Engineer: The target is a DUF6522 family protein from Roseobacteraceae, possibly one domain of it: MKLSLANGQVTVDGADLAPLLAMEPDGLRRKMRDGDVRILSETGEGDDAGRQRVTFWTKQWRVRLTCDAEGVVVKQSRARIGP

The starting nanobody, numbered sequentially along its chain, is: QVQLAESGGGLVQPGGSLRLSCSASGGISRFRYVGWYRQAPGKQRELVASIFRANLILTNYADSVKGRFTISRDNVEKRVYLEMNNLKPEDTAVYYCNAFRGGTDYWGQGTQVTVSS

Predicted complex (target, then binder):
Amino acid sequence: MKLSLANGQVTVDGADLAPLLAMEPDGLRRKMRDGDVRILSETGEGDDAGRQRVTFWTKQWRVRLTCDAEGVVVKQSRARIGP
Amino acid sequence: QVQLAESGGGLVQPGGSLRLSCSASGGISRFRYVGWYRQAPGKQRELVASIFRANLILTNYADSVKGRFTISRDNVEKRVYLEMNNLKPEDTAVYYCNAFRGGTDYWGQGTQVTVSS
Repeated sequence: MKLSLANGQVTVDGADLAPLLAMEPDGLRRKMRDGDVRILSETGEGDDAGRQRVTFWTKQWRVRLTCDAEGVVVKQSRARIGP
Repeated sequence: QVQLAESGGGLVQPGGSLRLSCSASGGISRFRYVGWYRQAPGKQRELVASIFRANLILTNYADSVKGRFTISRDNVEKRVYLEMNNLKPEDTAVYYCNAFRGGTDYWGQGTQVTVSS
């Protein structure tokens, strides 16, 4: 999976992201619109310089994607955080 | 109070291209969610594409337009665009810009796109 990076901005297609959050693309679109998905973007430091990590939270899941400077996802993880 | 305005519709031959533009009074940049919807006569309004901006940009497309349409956001012109390529007769519809904020949908008046030979 590759994210698009331009001017420090990550762009992702909902069809690619939604399965990682155990959702349908239209469901993810609605949850994002309604503010029901929290998002954190972090720039890597030290040994992770040049990488970005993006974290998504829903009520049930935390998903983390780490990508390199070209936008290639090099790590992903999903943890259950609610019922 | 908020008014959305669409432009760029018209008549085009199959295979042609159009670019729709959406602006808002007070600036479209105030909206994290902007979508393009369309409605053909006798059909329900359907989502064509949407763009959501937060710490990342999330785009979504209807299956029928994937690979042919591109939604984008331009901070310089403060507009949201729908670039439509390889247009087909089934793309004929009124296209509406939608923005969503604070639980409220805002809609433009629509712009007609007609694809006919």

Where does it sit?

Analyst: Its CDR2 pairs with the target strand around V10 and V12, beside target I39 and F56. Binder Y33 and F100 meet a target helix carrying R29 and R33. All structures and binding outcomes here are computed, not measured. Each design is compared with the parent, the best so far.

Engineer: Binder Y33 hydrogen-bonds to target R29, L56 nestles among target V10, V12, I39 and F56, and F100, in CDR3, rests on target R33. Is Y33W/L56T/F100Q predicted to make a poorer binder?

Analyst: Yes, far poorer by prediction, with no reliable pose. Threonine may suit that greasy patch badly, but any of the three could be responsible.

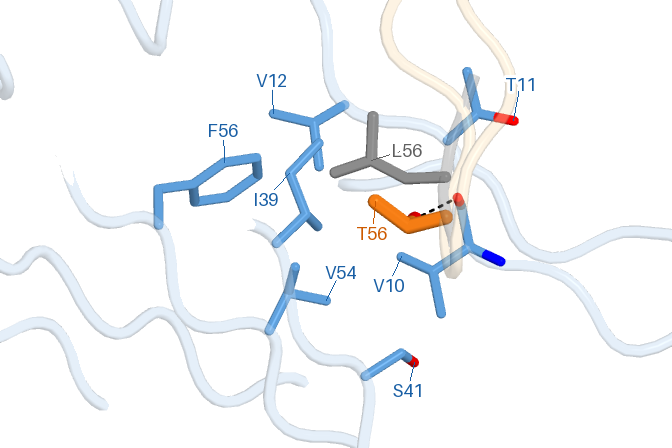
L56T near target V10, V12, I39 and F56, with the old side chain gray, the new one orange and target residues blue. Only one of the repeated predictions is pictured each time, with dashes for its possible hydrogen bonds; the text follows the consensus of the predictions, so the two can differ.

Engineer: Binder F52 touches target M32 and R33, and I57 lies over target Q9 and T11. How does F52D/I57H/F100H change predicted affinity?

Analyst: It falls. Both histidines keep the old contacts, and D52 hydrogen-bonds to target R33's backbone. Placing a charge against target M32 may be costly.

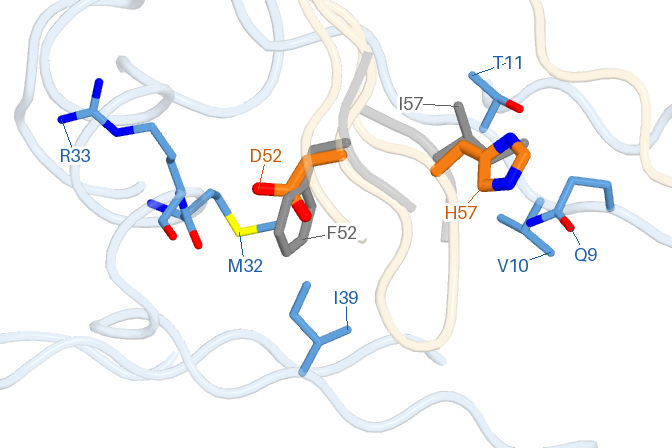
I57H and F52D near target Q9, T11, M32 and R33.

Engineer: Binder I57 and T59 make backbone hydrogen bonds with target V10, V12 and G14. Is I57N/T59K/F100W predicted to bind more weakly or more strongly?

Analyst: Much more weakly, by prediction; no dependable pose emerges. Losing two beta-branched residues, which favor strands, might undermine the pairing, though W100 could also contribute.

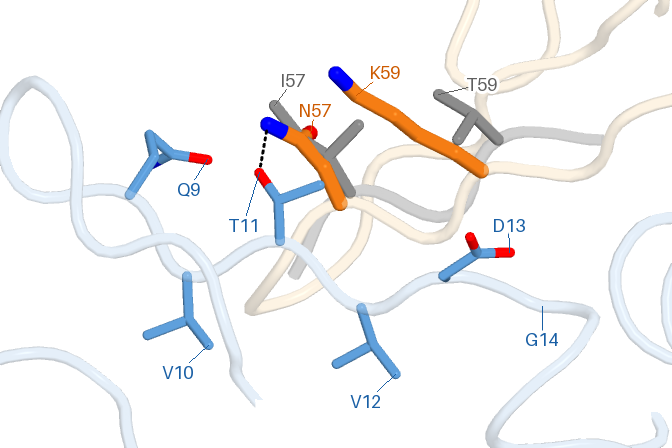
I57N and T59K near target V10, T11, V12 and G14.

Engineer: Take F100I alone, replacing the ring on target R33. Is the modelled binding tighter, looser or the same?

Analyst: Looser, as modelled. I100 still touches target R33, but binder F52 no longer does. A flat aromatic face probably suits arginine better.

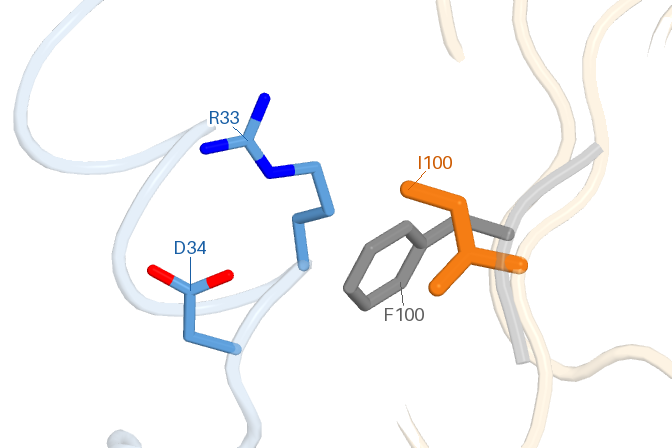
F100I near target R33 and D34.

Engineer: Binder L58, in CDR2, contacts target V12, G14, L28 and M32. Is L58V expected to make a poorer binder?

Analyst: No, a better one is predicted, and it becomes the parent. V58 keeps only target V12 and M32, while binder L56 trades target V12 for V54. Fewer contacts don't explain the gain; valine's preference for strands might.

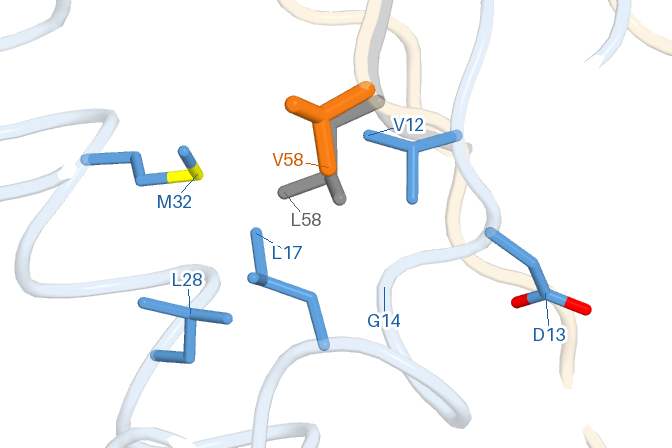
L58V near target V12, G14, L28 and M32.

Engineer: Binder S50 grazes target R29, F52 now touches target M32 and I39, and T59 pairs with the target strand. What does S50M/F52Y/T59D do to predicted affinity?

Analyst: It drops. M50 leans on target R29 and Y52 keeps the ring's contacts, but D59 sits near target D13, where like charges may repel.

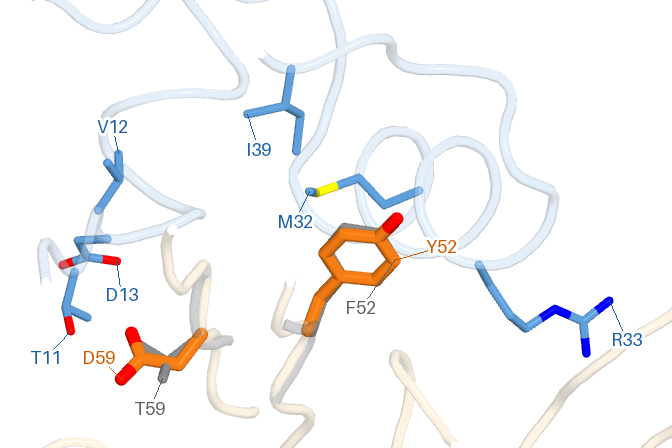
T59D and F52Y near target D13, M32 and I39.

Engineer: F52V alone shrinks the side chain on target M32 and I39. Is its predicted binding weaker or stronger?

Analyst: Probably neither; the predictions are roughly equal, so the parent stays. V52 keeps target M32 and loses I39, suggesting the ring is dispensable.

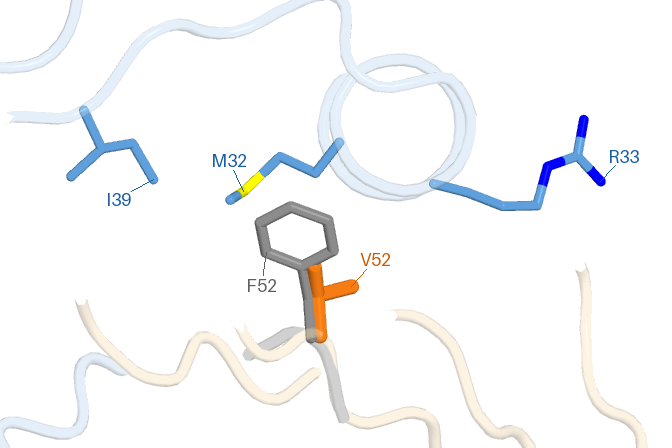
F52V near target M32, R33 and I39.

Engineer: Binder A54 skims target I39, L56 contacts target V10, I39, V54 and F56, and T59 is strand-paired. Your verdict on A54Y/L56W/T59V?

Analyst: Looser, by prediction. Y54 meets target I39, V59 meets target T11, and W56 reaches target L3 and L65. Binder K66 loses its salt bridge to target D13, so the added bulk may displace the nanobody.

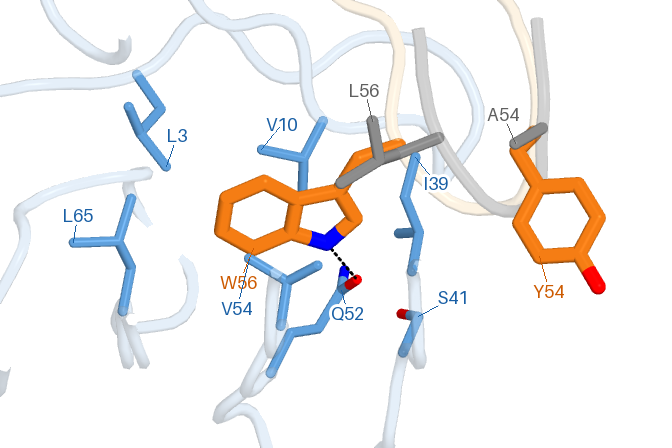
L56W and A54Y near target L3, V10, I39 and L65.

Engineer: Suppose Y33W/L56Y/I57L replaces the residues on target R29, the hydrophobic patch and target T11. Is a poorer binder expected?

Analyst: Yes, predicted to be far poorer, without a credible pose. Both designs containing Y33W lose their pose, but both also mutate position 56, so the cause stays open.

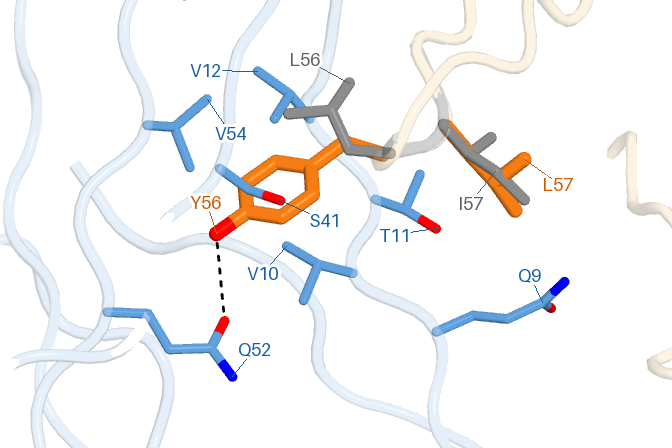
L56Y and I57L near target V10, T11, V12 and V54.

Engineer: Binder S50 only brushes target R29. How does predicted affinity respond to S50N?

Analyst: It falls. N50 presses on target R29 and binder D105 gains a salt bridge to target R33, but binder N60 leaves target R29 and V58 leaves target V12. The same shifts accompany S50M, hinting at crowding.

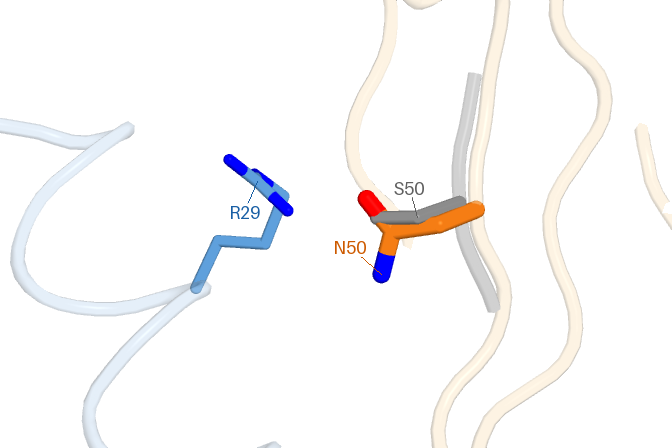
S50N beside target R29.

Engineer: Binder N55 hydrogen-bonds to target I39's backbone, L56 occupies the patch, and Y33 and F100 hold the target arginines. Is Y33H/N55G/L56I/F100L predicted to be weaker or stronger?

Analyst: Weaker, the prediction suggests. I56 and L100 keep their contacts, and G55's backbone bonds to target Q9. H33 bonds to target R33 but abandons R29, which may matter alongside losing the F100 ring.

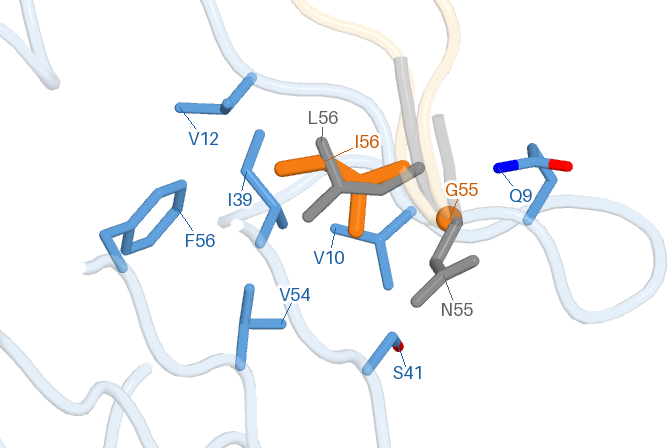
L56I and N55G near target Q9, V10, I39 and F56.

Engineer: Binder A54 and N55 lie by target I39, L56 in the patch, and I57 over target Q9 and T11. Your call on A54L/N55A/L56V/I57T?

Analyst: Tighter, as modelled, making it the parent. The backbones of L54 and A55 hydrogen-bond to target Q9, as does T57, while V56 keeps leucine's partners. The loop may seat better, though no single mutation can be credited.

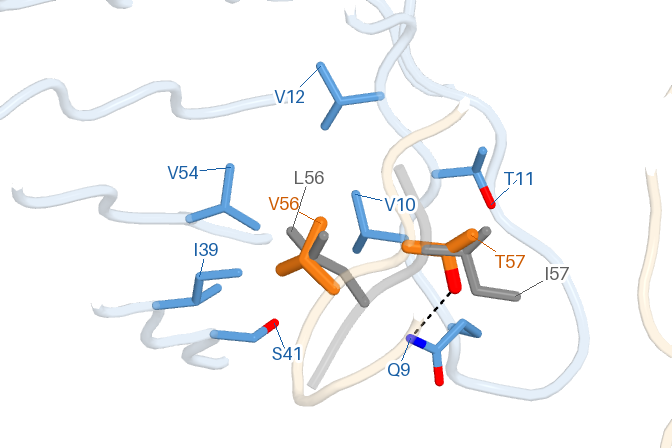
L56V and I57T near target Q9, V10, T11 and I39.

Engineer: L54A/A55N/V56L/V58I reverts three of those and enlarges V58, now against target L17 and M32. Is the binder predicted to be poorer?

Analyst: Yes, much poorer in the prediction. L56 and I58 keep their contacts, and N55 regains target I39's backbone. Positions 54 and 55 lose their bonds to target Q9, supporting the idea that this loop's fit matters.

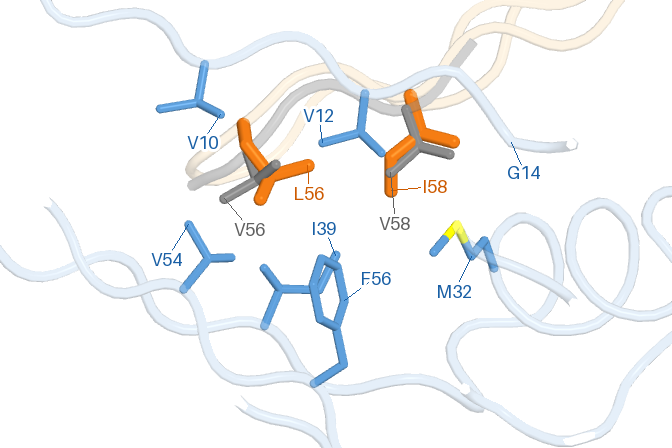
V56L and V58I near target V10, V12, M32 and I39.

Engineer: Binder F52 touches target M32 and I39, T57 bonds to target Q9, and T104, in CDR3, has no lasting contact. Describe predicted affinity with F52V/T57I/T104V.

Analyst: It rises, and this becomes the parent. V52 keeps target M32, I57 covers target Q9 and T11, and V104 stays clear. Binder L54 and A55 now settle on target I39, perhaps using room the ring vacates.

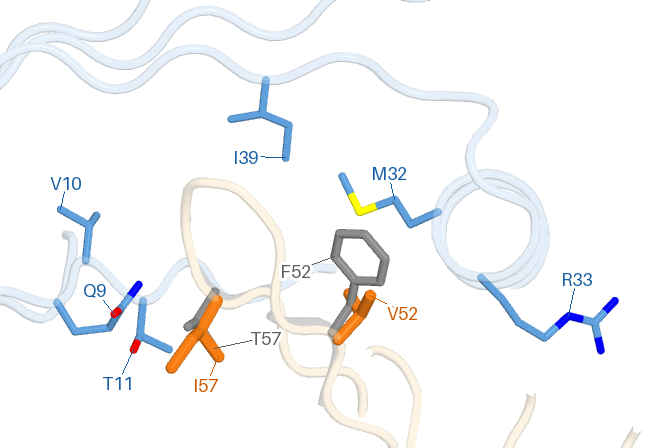
T57I and F52V near target Q9, T11, M32 and I39.

Engineer: Binder S50 now touches target R29, V52 target M32, A55 target I39, and I57 target Q9 and T11. Is S50D/V52I/A55G/I57A expected to be weaker or stronger?

Analyst: Far weaker, as computed. D50 forms a salt bridge with target R29, but G55 leaves target I39 and binder V56 loses target F56. Glycine and alanine may loosen the loop and strand.

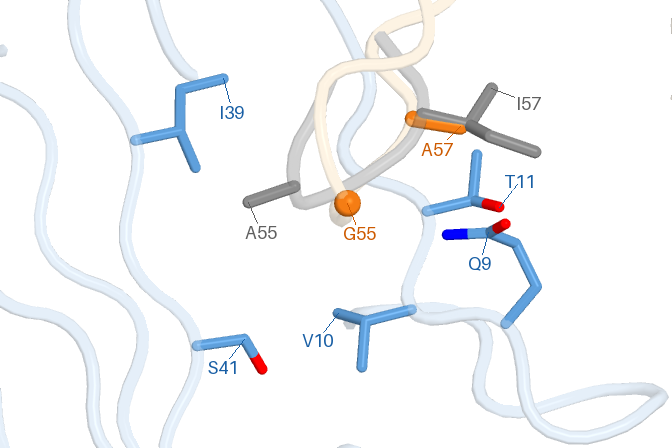
I57A and A55G near target Q9, T11 and I39.

Engineer: Binder R32, in CDR1, has no stable contact, V56 sits in the patch, and I57 covers target T11. Your verdict on R32L/V56I/I57A?

Analyst: Looser, by prediction. L32 stays clear, I56 adds target V12, and A57 keeps the same partners. The contacts don't explain it, though alanine covers less surface.

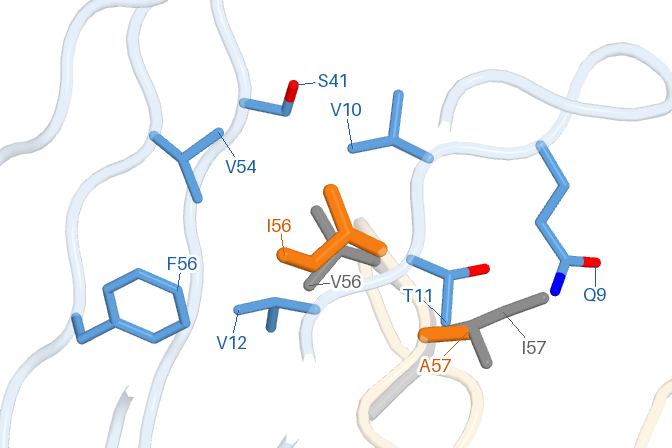
V56I and I57A near target V10, T11, V12 and F56.

Engineer: Suppose S50A/A55V/I57T alters the residues on target R29, I39 and T11. Is a poorer binder predicted?

Analyst: Yes, the prediction is poorer. All three keep their partners and T57 bonds to target Q9, but binder V56 loses target F56, perhaps nudged by the larger V55.

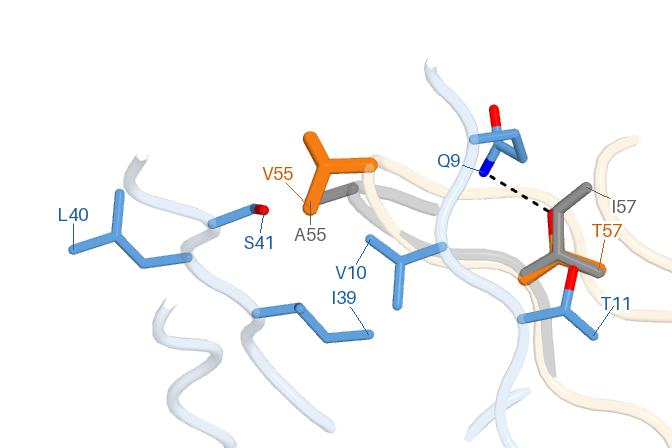
I57T and A55V near target Q9, T11 and I39.

Engineer: Which design is best overall?

Analyst: The one carrying F52V/A54L/N55A/L56V/L58V/T104V, predicted to bind far better than the start, with a confidently modelled interface: QVQLAESGGGLVQPGGSLRLSCSASGGISRFRYVGWYRQAPGKQRELVASIVRLAVIVTNYADSVKGRFTISRDNVEKRVYLEMNNLKPEDTAVYYCNAFRGGVDYWGQGTQVTVSS

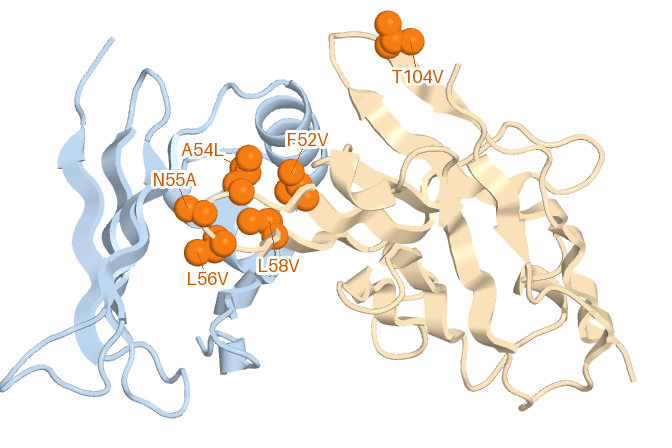
The final complex, with the target pale blue, the binder pale orange and side chains differing from the start as orange spheres.

Engineer: What does this target want from a binder?

Analyst: The predictions favor a CDR2 strand whose I57 and T59 pair with the backbone of target V10, V12 and G14. Around it they favor compact hydrophobic residues: binder V56 in the patch, V52 and V58 on target M32, and L54 and A55 on target I39. They also favor keeping binder Y33 and F100 against target R29 and R33, serine at binder 50, and binder K66 opposite target D13.

They disfavor asparagine at binder 50 and isoleucine at 100. Less certainly, since these mutations come in groups, they disfavor tryptophan at 33, aromatics at 56, alanine at 57 and charge at 59. Extra contacts or salt bridges alone do not ensure better predicted binding.